The chemical problem at this site on the DUF6894 domain-containing protein from Rhizobium was to cover a small hydrophobic patch while satisfying the charges around it. Acidic side chains lined one side of the patch, and arginines lined the other.

Target sequence: MSLYYFHVVGQKSKIEDLEGTDCADLGAATAEAIANARDLMAHAIRQGRDRSSRSIEVRDADGTIVLTVPFRQAISEAE

Starting minibinder: MSEEAVRAVRRRARLFRKFVRSLVRRMRNRGDDDDDDEDELLEDLLDLMRGLLDALARLIRAAARQ

Backbone model:
């Protein structure tokens, strides 16, 4: 289990994850980032807002960026 | 007793809590002169609160059993 931080980054906004979430590995952290992006977009769409230009910036405990997930990629990966 | 419903509530509550902490930090760090960013964060918080309430309602209905 390792602690990962899931920051939400937009053009004019940055929402820092001050707690982090323990994940078994990077694959689990990727799934968490995708789930967060989907939840944020779904809740915003119900209010008529488009948040799809944001990204999840995943950092490890050392502060190193290990993954960036654009919101659009969380829903455009389906075939 | 639905594990999926409990997981949905737990996930949305975690996300909501993280956004609340981010808002409180901005308010304390004197971001008062950047109101546009604060409004966007508040909109996100309201959206997340609605989603959490919907998940809770689904959990309560599942627990009520026919």
């Amino acid at each position: 289990m390792s602690l990962y931080y899931f920051h939400v980054v937009g053009q004019k906004s940055k929402i820092e994850d001050l707690e982090g979430t323990d994940c078994a590995d990077l694959g689990a952290a990727t799934a968490e980032a995708i789930a967060n992006a989907r939840d944020l977009m779904a809740h915003a769409i119900r209010q008529g807002r488009d948040r799809s230009s944001r990204s999840i910036e995943v950092r490890d405990a050392d502060g190193t960026i290990v993954l960036t997930v654009p919101f659009r990629q969380a829903i455009s990966e389906a075939e | 007793m639905s594990e999926e419903a409990v997981r949905a509530v737990r996930r949305r509550a975690r996300l909501f809590r993280k956004f609340v902490r981010s808002l409180v930090r901005r308010m304390r760090n004197r971001g008062d002169d950047d109101d546009d960013d604060e409004d966007e964060l508040l909109e996100d918080l309201l959206d997340l609160m609605r989603g959490l309430l919907d998940a809770l309602a689904r959990l309560i209905r599942a627990a009520a059993r026919q």

All structures and binding outcomes here were computational estimates, and none was measured. A script chose the mutations, applying each set to the parent sequence, meaning the best design up to that point.

The target's patch comprised Val8 on a strand, Ile15 on a loop and Leu40 on a helix. The starting binder covered it with Leu15 and Phe19 from its first helix and Leu41 and Leu48 from its second. Basic residues on the first helix faced target Glu16, Asp17, Glu19, Glu32 and Asp39, while acidic residues on the second faced target Arg49, Arg51 and Arg54.

Were the binder to take on Lys18→Met/Arg26→Ala, the predicted result would be an improvement in binding. Lys18 had formed a salt bridge with target Asp17 and a hydrogen bond to Thr21. Methionine gave these up but lay against target Ile15 and Asp17, plausibly extending the hydrophobic cover. Ala26 lost the arginine's hydrogen bond to the backbone of target Lys14, and binder Arg11 switched its salt bridge from target Glu32 to Asp39. Neither mutation could be credited alone, and both were carried forward.

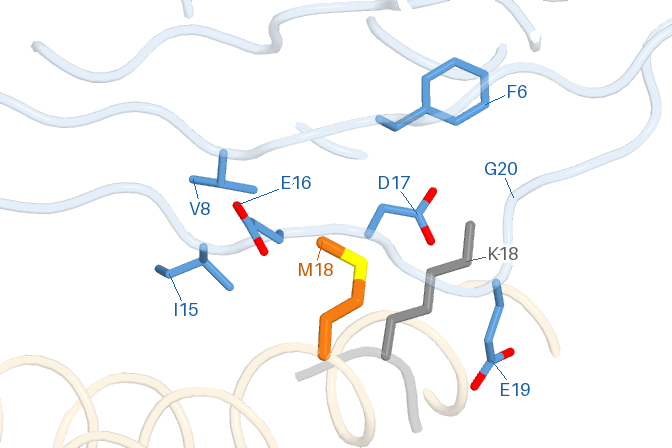
Lys18→Met near target Ile15, Glu16 and Asp17, with the old side chain in gray, the new one in orange and target residues in blue. Dashes in these pictures mark polar contacts in a single prediction; the description keeps to bonds found in a majority of the models.

Set against the parent sequence, Arg21→Leu/Leu48→Met was predicted to underperform. Leu21 could not keep the arginine's salt bridge to target Glu19 and only grazed Leu18. Met48 retained the contact with target Leu40 and also reached His43. The lost charge pair was a likely cost, although the more flexible methionine may have contributed.

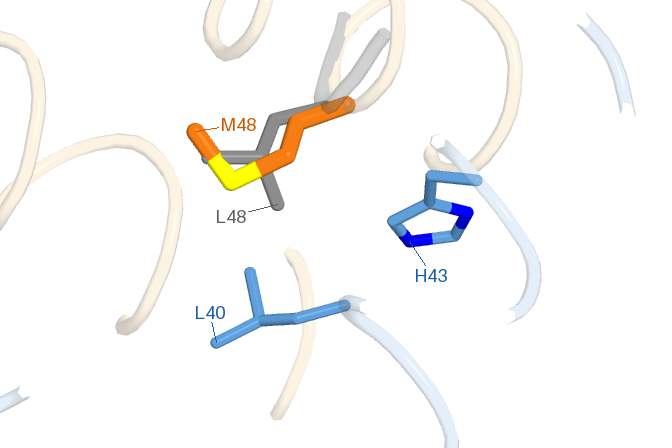
Leu48→Met beside target Leu40 and His43.

In computed binding, the Arg12→Tyr/Asp44→Thr variant was severely impaired. Tyr12 offered target Asp39 a hydrogen bond where arginine had made a salt bridge. Thr44 hydrogen-bonded to target His43, leaving behind the aspartate's salt bridges to Arg51 and Arg54. Neutral hydrogen bonds were apparently poor substitutes for charge pairing, and binder Phe19 also lost touch with target Val8.

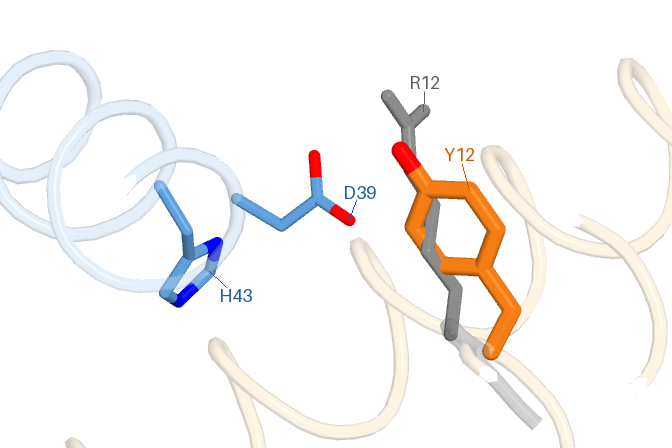
Arg12→Tyr beside target Asp39 and His43.

The modelled effect of Glu43→Phe/Leu48→Phe was strongly unfavorable. Phe43 still rested on target Arg49 but lacked the glutamate's salt bridges to Arg49 and Arg51. Phe48 touched target Leu40 and His43, while binder Phe19 drew away from Val8 and binder Arg12 from His43. The added aromatic bulk may have disturbed the seating of the helices.

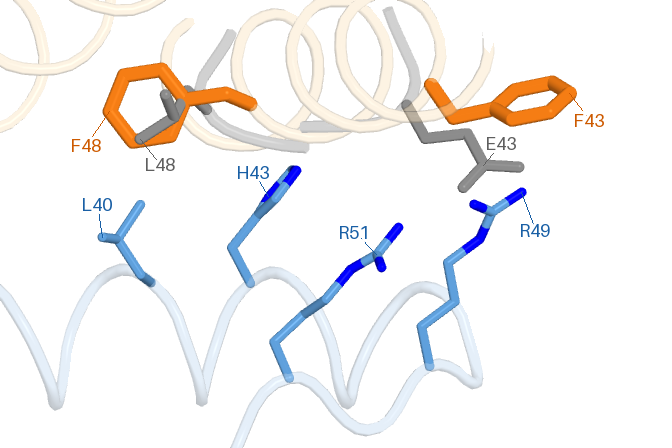
Glu43→Phe/Leu48→Phe with target Leu40, His43, Arg49 and Arg51.

Met1→Ser/Glu43→Gln, applied to the parent sequence, yielded a tighter predicted binder. Position 1 made no lasting target contact with either side chain. Gln43 stayed against target Arg49 without the glutamate's salt bridges, so the contacts did not explain the gain. They did suggest that this charge was dispensable, and that its removal alone was unlikely to account for the Phe43 variant's result. Both mutations were kept.

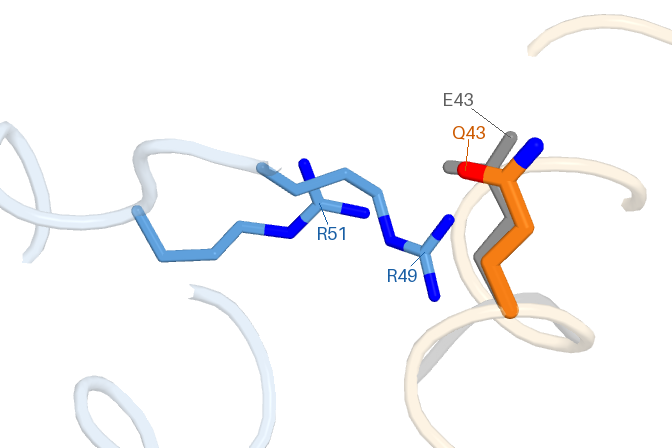
Glu43→Gln beside target Arg49 and Arg51.

The Asp47→His/Gly51→Ala variant appeared, in the model, to bind less strongly than the parent sequence. His47 preserved the contacts with target His43 and Gln47 but lost the salt bridge to Arg49, which was the most evident cost. Gly51 had only brushed target His43, and Ala51 made no persistent contact.

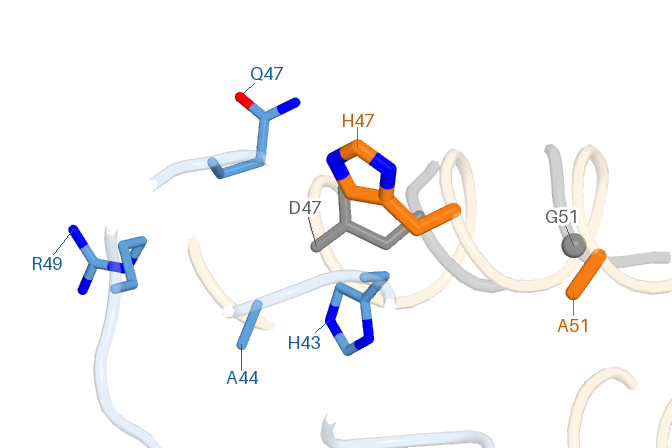
Asp47→His/Gly51→Ala with target His43, Ala44, Gln47 and Arg49.

With Ser22→Asn/Gln43→Pro, the expected result was a loss of binding. Asn22 kept the serine's contact with target Ile15 and added a hydrogen bond to the backbone of Glu16, while Pro43 still touched target Arg49. Proline lacks the amide hydrogen that a helix relies on, however, and may have distorted the second helix. Consistent with that, nearby binder Glu40 lost its salt bridge to target Arg54.

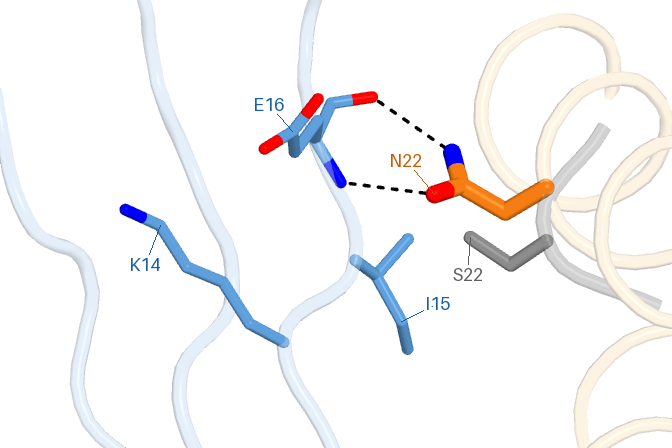
Ser22→Asn beside target Lys14, Ile15 and Glu16.

Arg11→Tyr/Asp37→Leu fell far short of the parent sequence in predicted binding. Tyr11 hydrogen-bonded to the backbone of target Ala35 and Asn36 but could not replace the arginine's salt bridge to Asp39. Binder Arg12 and Leu15 also lost packing against that target helix. Leu37 settled on target Ser13, whereas the aspartate had just skimmed Lys12. The weakened hold on the target helix seemed the likelier cause.

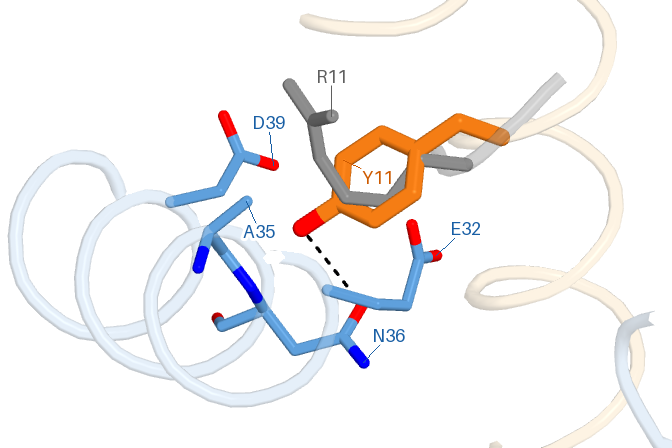
Arg11→Tyr with target Glu32, Ala35, Asn36 and Asp39.

Predicted binding was heavily impaired in the Asp47→Pro/Leu48→Tyr variant. Pro47 remained against target His43 and Gln47, but it removed the salt bridge to Arg49 and put a helix breaker within the interface. Tyr48 touched target His43 instead of Leu40, abandoning the hydrophobic patch. Either mutation could have been costly.

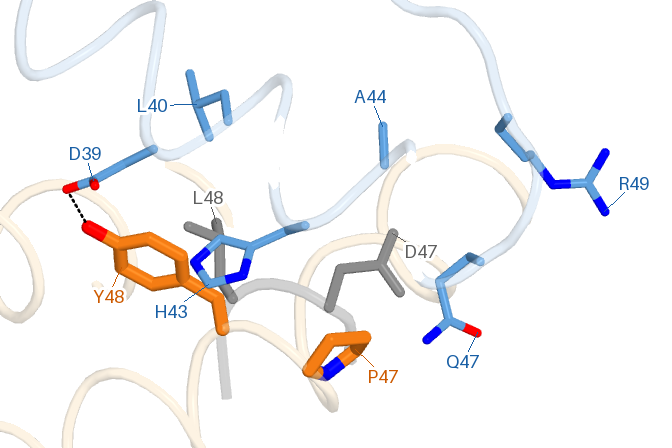
Asp47→Pro/Leu48→Tyr with target Leu40, His43, Gln47 and Arg49.

Gly51→Ala/Arg61→Glu had essentially no effect on computed binding, and the parent sequence was retained. Ala51 made fuller contact with target His43 than glycine had, and position 61 had no stable contact with either charge. Alanine thus seemed tolerated at position 51, which pointed to His47 as the liability in the earlier Asp47→His/Gly51→Ala variant.

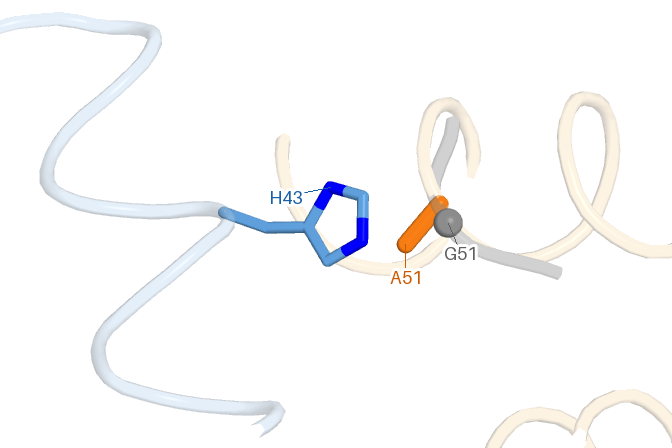
Gly51→Ala beside target His43.

Applying Ser22→Glu/Asp37→Val yielded a binder predicted to hold the target more tightly. Glu22 lay against target Ile15, as serine had, and Val37 turned a glancing contact with target Lys12 into steady packing. Binder Arg14 left target Glu32 and packed against Asp17 and Glu19, while binder Arg25 lost its salt bridge to Glu16. Glutamate's greater helix propensity and valine's contact with the lysine chain were both plausible benefits, though they were not separated. The pair joined the parent sequence.

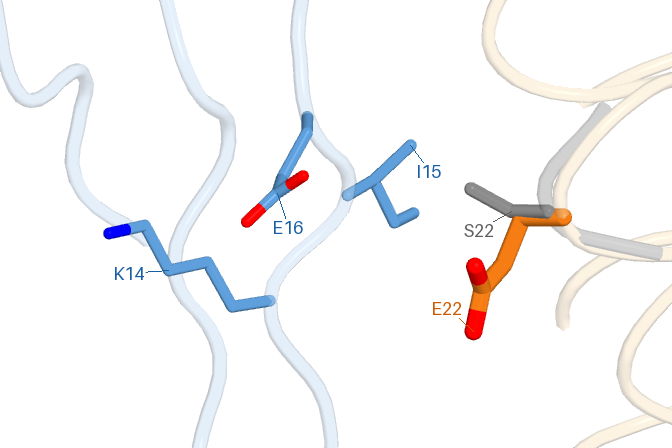
Ser22→Glu beside target Lys14, Ile15 and Glu16.

The Asp39→Glu/Gly51→Ser variant seemed, by prediction, to bind about as strongly as the parent sequence, and was not adopted. Binder position 39 stayed clear of the target and kept its charge. Ser51 only brushed target Asp39 and His43, adding little to the glycine's faint contact with His43.

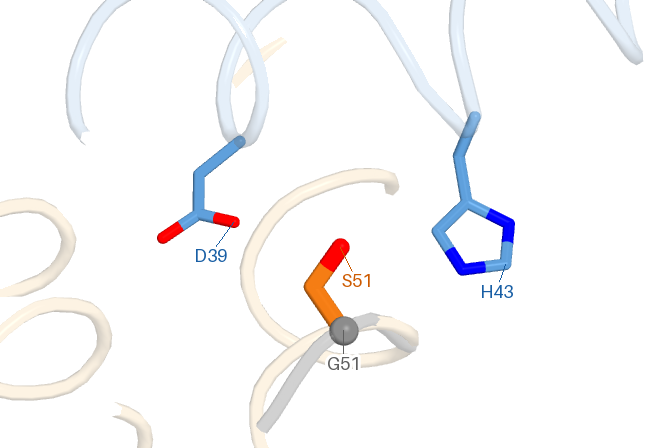
Gly51→Ser near target Asp39 and His43.

Were the binder to carry Asp33→Val/Gly51→Ser, no real change in binding would be expected. Position 33, in the binder's connecting loop, made no lasting contact before or after, and Ser51 again grazed target Asp39 and His43. A new salt bridge from binder Asp34 to target Lys12 brought no evident benefit, and the parent sequence stood.

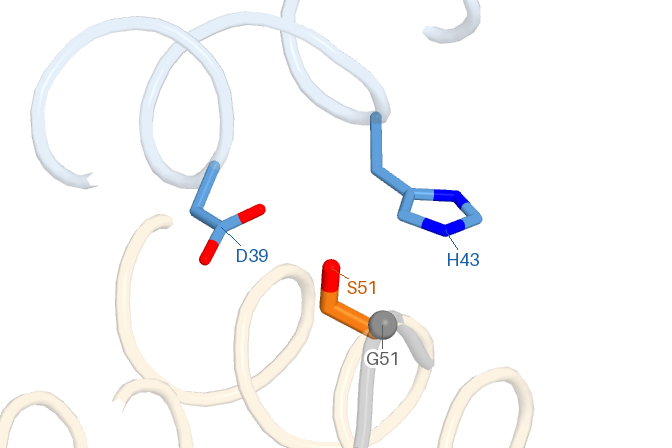
Gly51→Ser with target Asp39 and His43.

Compared with the parent sequence, Met18→Arg/Asp47→Ser was predicted to underperform by a wide margin. Arg18 formed a salt bridge with target Asp17 but gave up the methionine's contacts with Ile15 and Glu16. Binder Arg14 lost its own bridge to Asp17, so one arginine apparently just displaced another. Ser47 still touched target His43 but lost the salt bridge to Arg49 and a hydrogen bond to the backbone of Ala44.

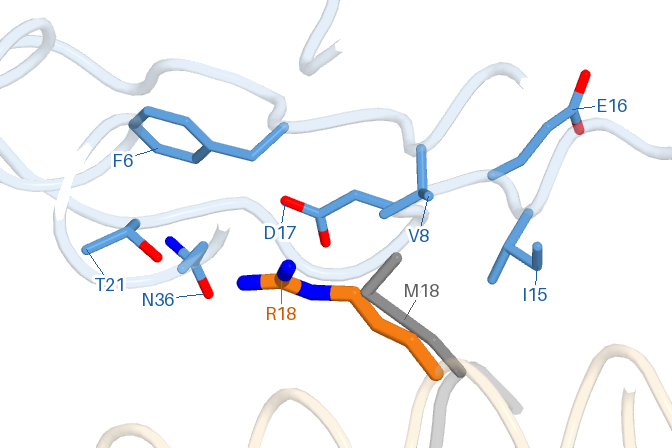
Met18→Arg with target Val8, Ile15, Glu16 and Asp17.

Modelled binding was impaired for the Phe19→Leu/Asp47→Gly variant. The phenylalanine had spanned target Val8, Ile15 and Leu40, whereas the smaller leucine reached only Ile15. Gly47 lost the salt bridge to target Arg49, and binder Leu48 slipped from target Leu40 to His43. Thinner cover of the patch and the missing charge could both have contributed.

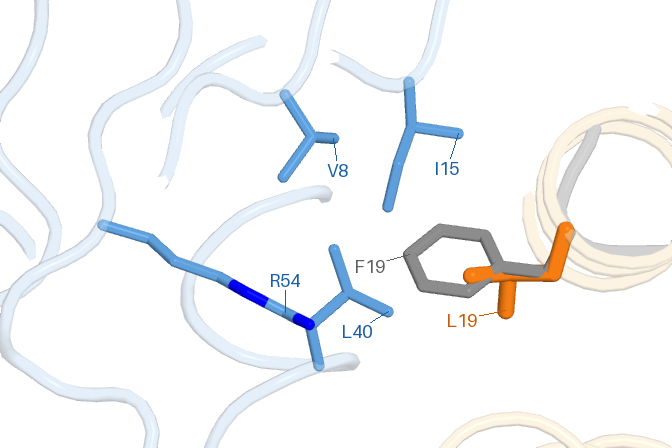
Phe19→Leu with target Val8, Ile15 and Leu40.

Arg10→Lys/Gly51→Ser was neutral in its predicted effect and was not carried forward. Binder position 10 remained basic and out of steady contact, while Ser51 made the same light touch on target Asp39 and His43. Neither position appeared to bear much load.

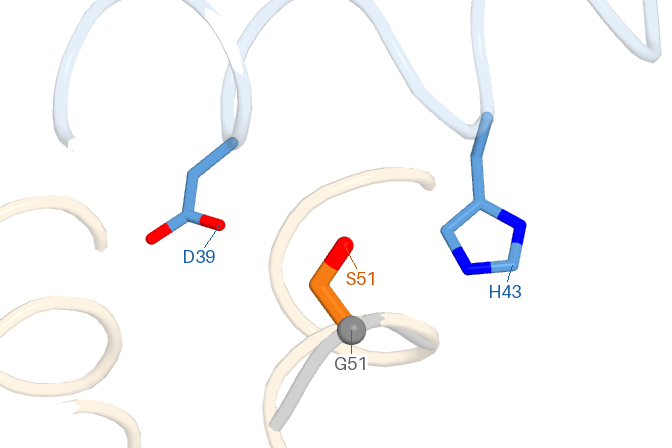
Gly51→Ser beside target Asp39 and His43.

Arg14→Tyr/Leu48→Phe, applied to the parent sequence, yielded a much looser predicted binder. Arg14 had combined a salt bridge to target Asp17 with hydrogen bonds to Thr21 and Asn36. Tyr14 stayed against target Asp17 and Glu19 but made only a hydrogen bond to Asp17 in place of that network. Phe48 again touched target Leu40 and His43, and binder Arg11 lost its salt bridge to Asp39. Both lost charge pairing and extra bulk were plausible causes.

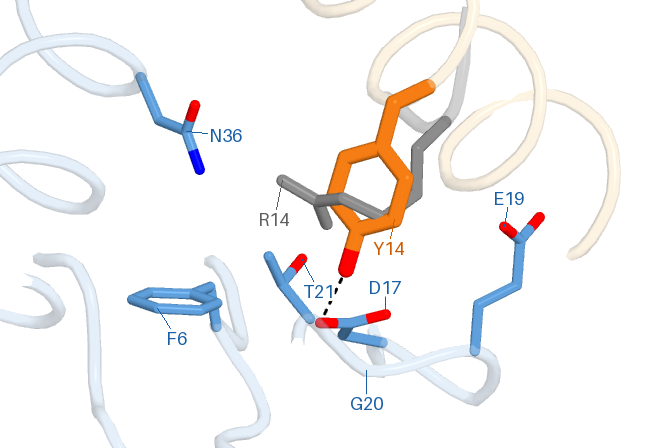
Arg14→Tyr with target Asp17, Glu19, Thr21 and Asn36.

The best design overall carried Met1→Ser/Lys18→Met/Ser22→Glu/Arg26→Ala/Asp37→Val/Glu43→Gln. It was predicted to bind far better than the starting design, with a confidently modelled interface.

Final minibinder: SSEEAVRAVRRRARLFRMFVRELVRAMRNRGDDDDDVEDELLQDLLDLMRGLLDALARLIRAAARQ

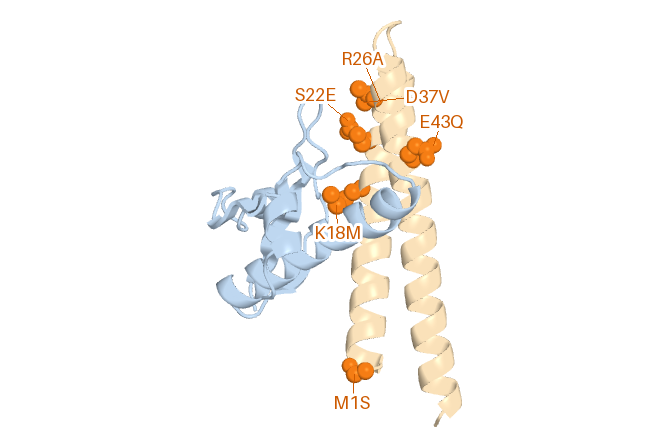
The final complex, with the target in pale blue, the binder in pale orange and side chains that differ from the start as orange spheres.

Because mutations came in pairs, the lessons for single positions remained inferences. The predictions favored a fitted hydrophobic center: binder Phe19 across target Val8, Ile15 and Leu40, Met18 against Ile15, and Leu15 and Leu48 against Leu40. Around it they favored arginines at binder positions 11 and 12 for target Asp39, at 14 for Asp17, and probably at 21 near Leu18 and Glu19. On the opposite side they favored binder Asp44 for target Arg51 and Arg54, and Asp47 for Arg49. Neutral Gln43, Glu22 and Val37 suited the binder's rim, while its positions 10, 33, 39, 51 and 61 tolerated the changes tried.

The predictions argued against tyrosine in place of the interface arginines, proline in the second helix, a return to positive charge at binder position 18, and a smaller side chain at 19. Above all, they favored leaving binder Asp47 and Leu48 in place, since every variant that replaced either was predicted to bind less well.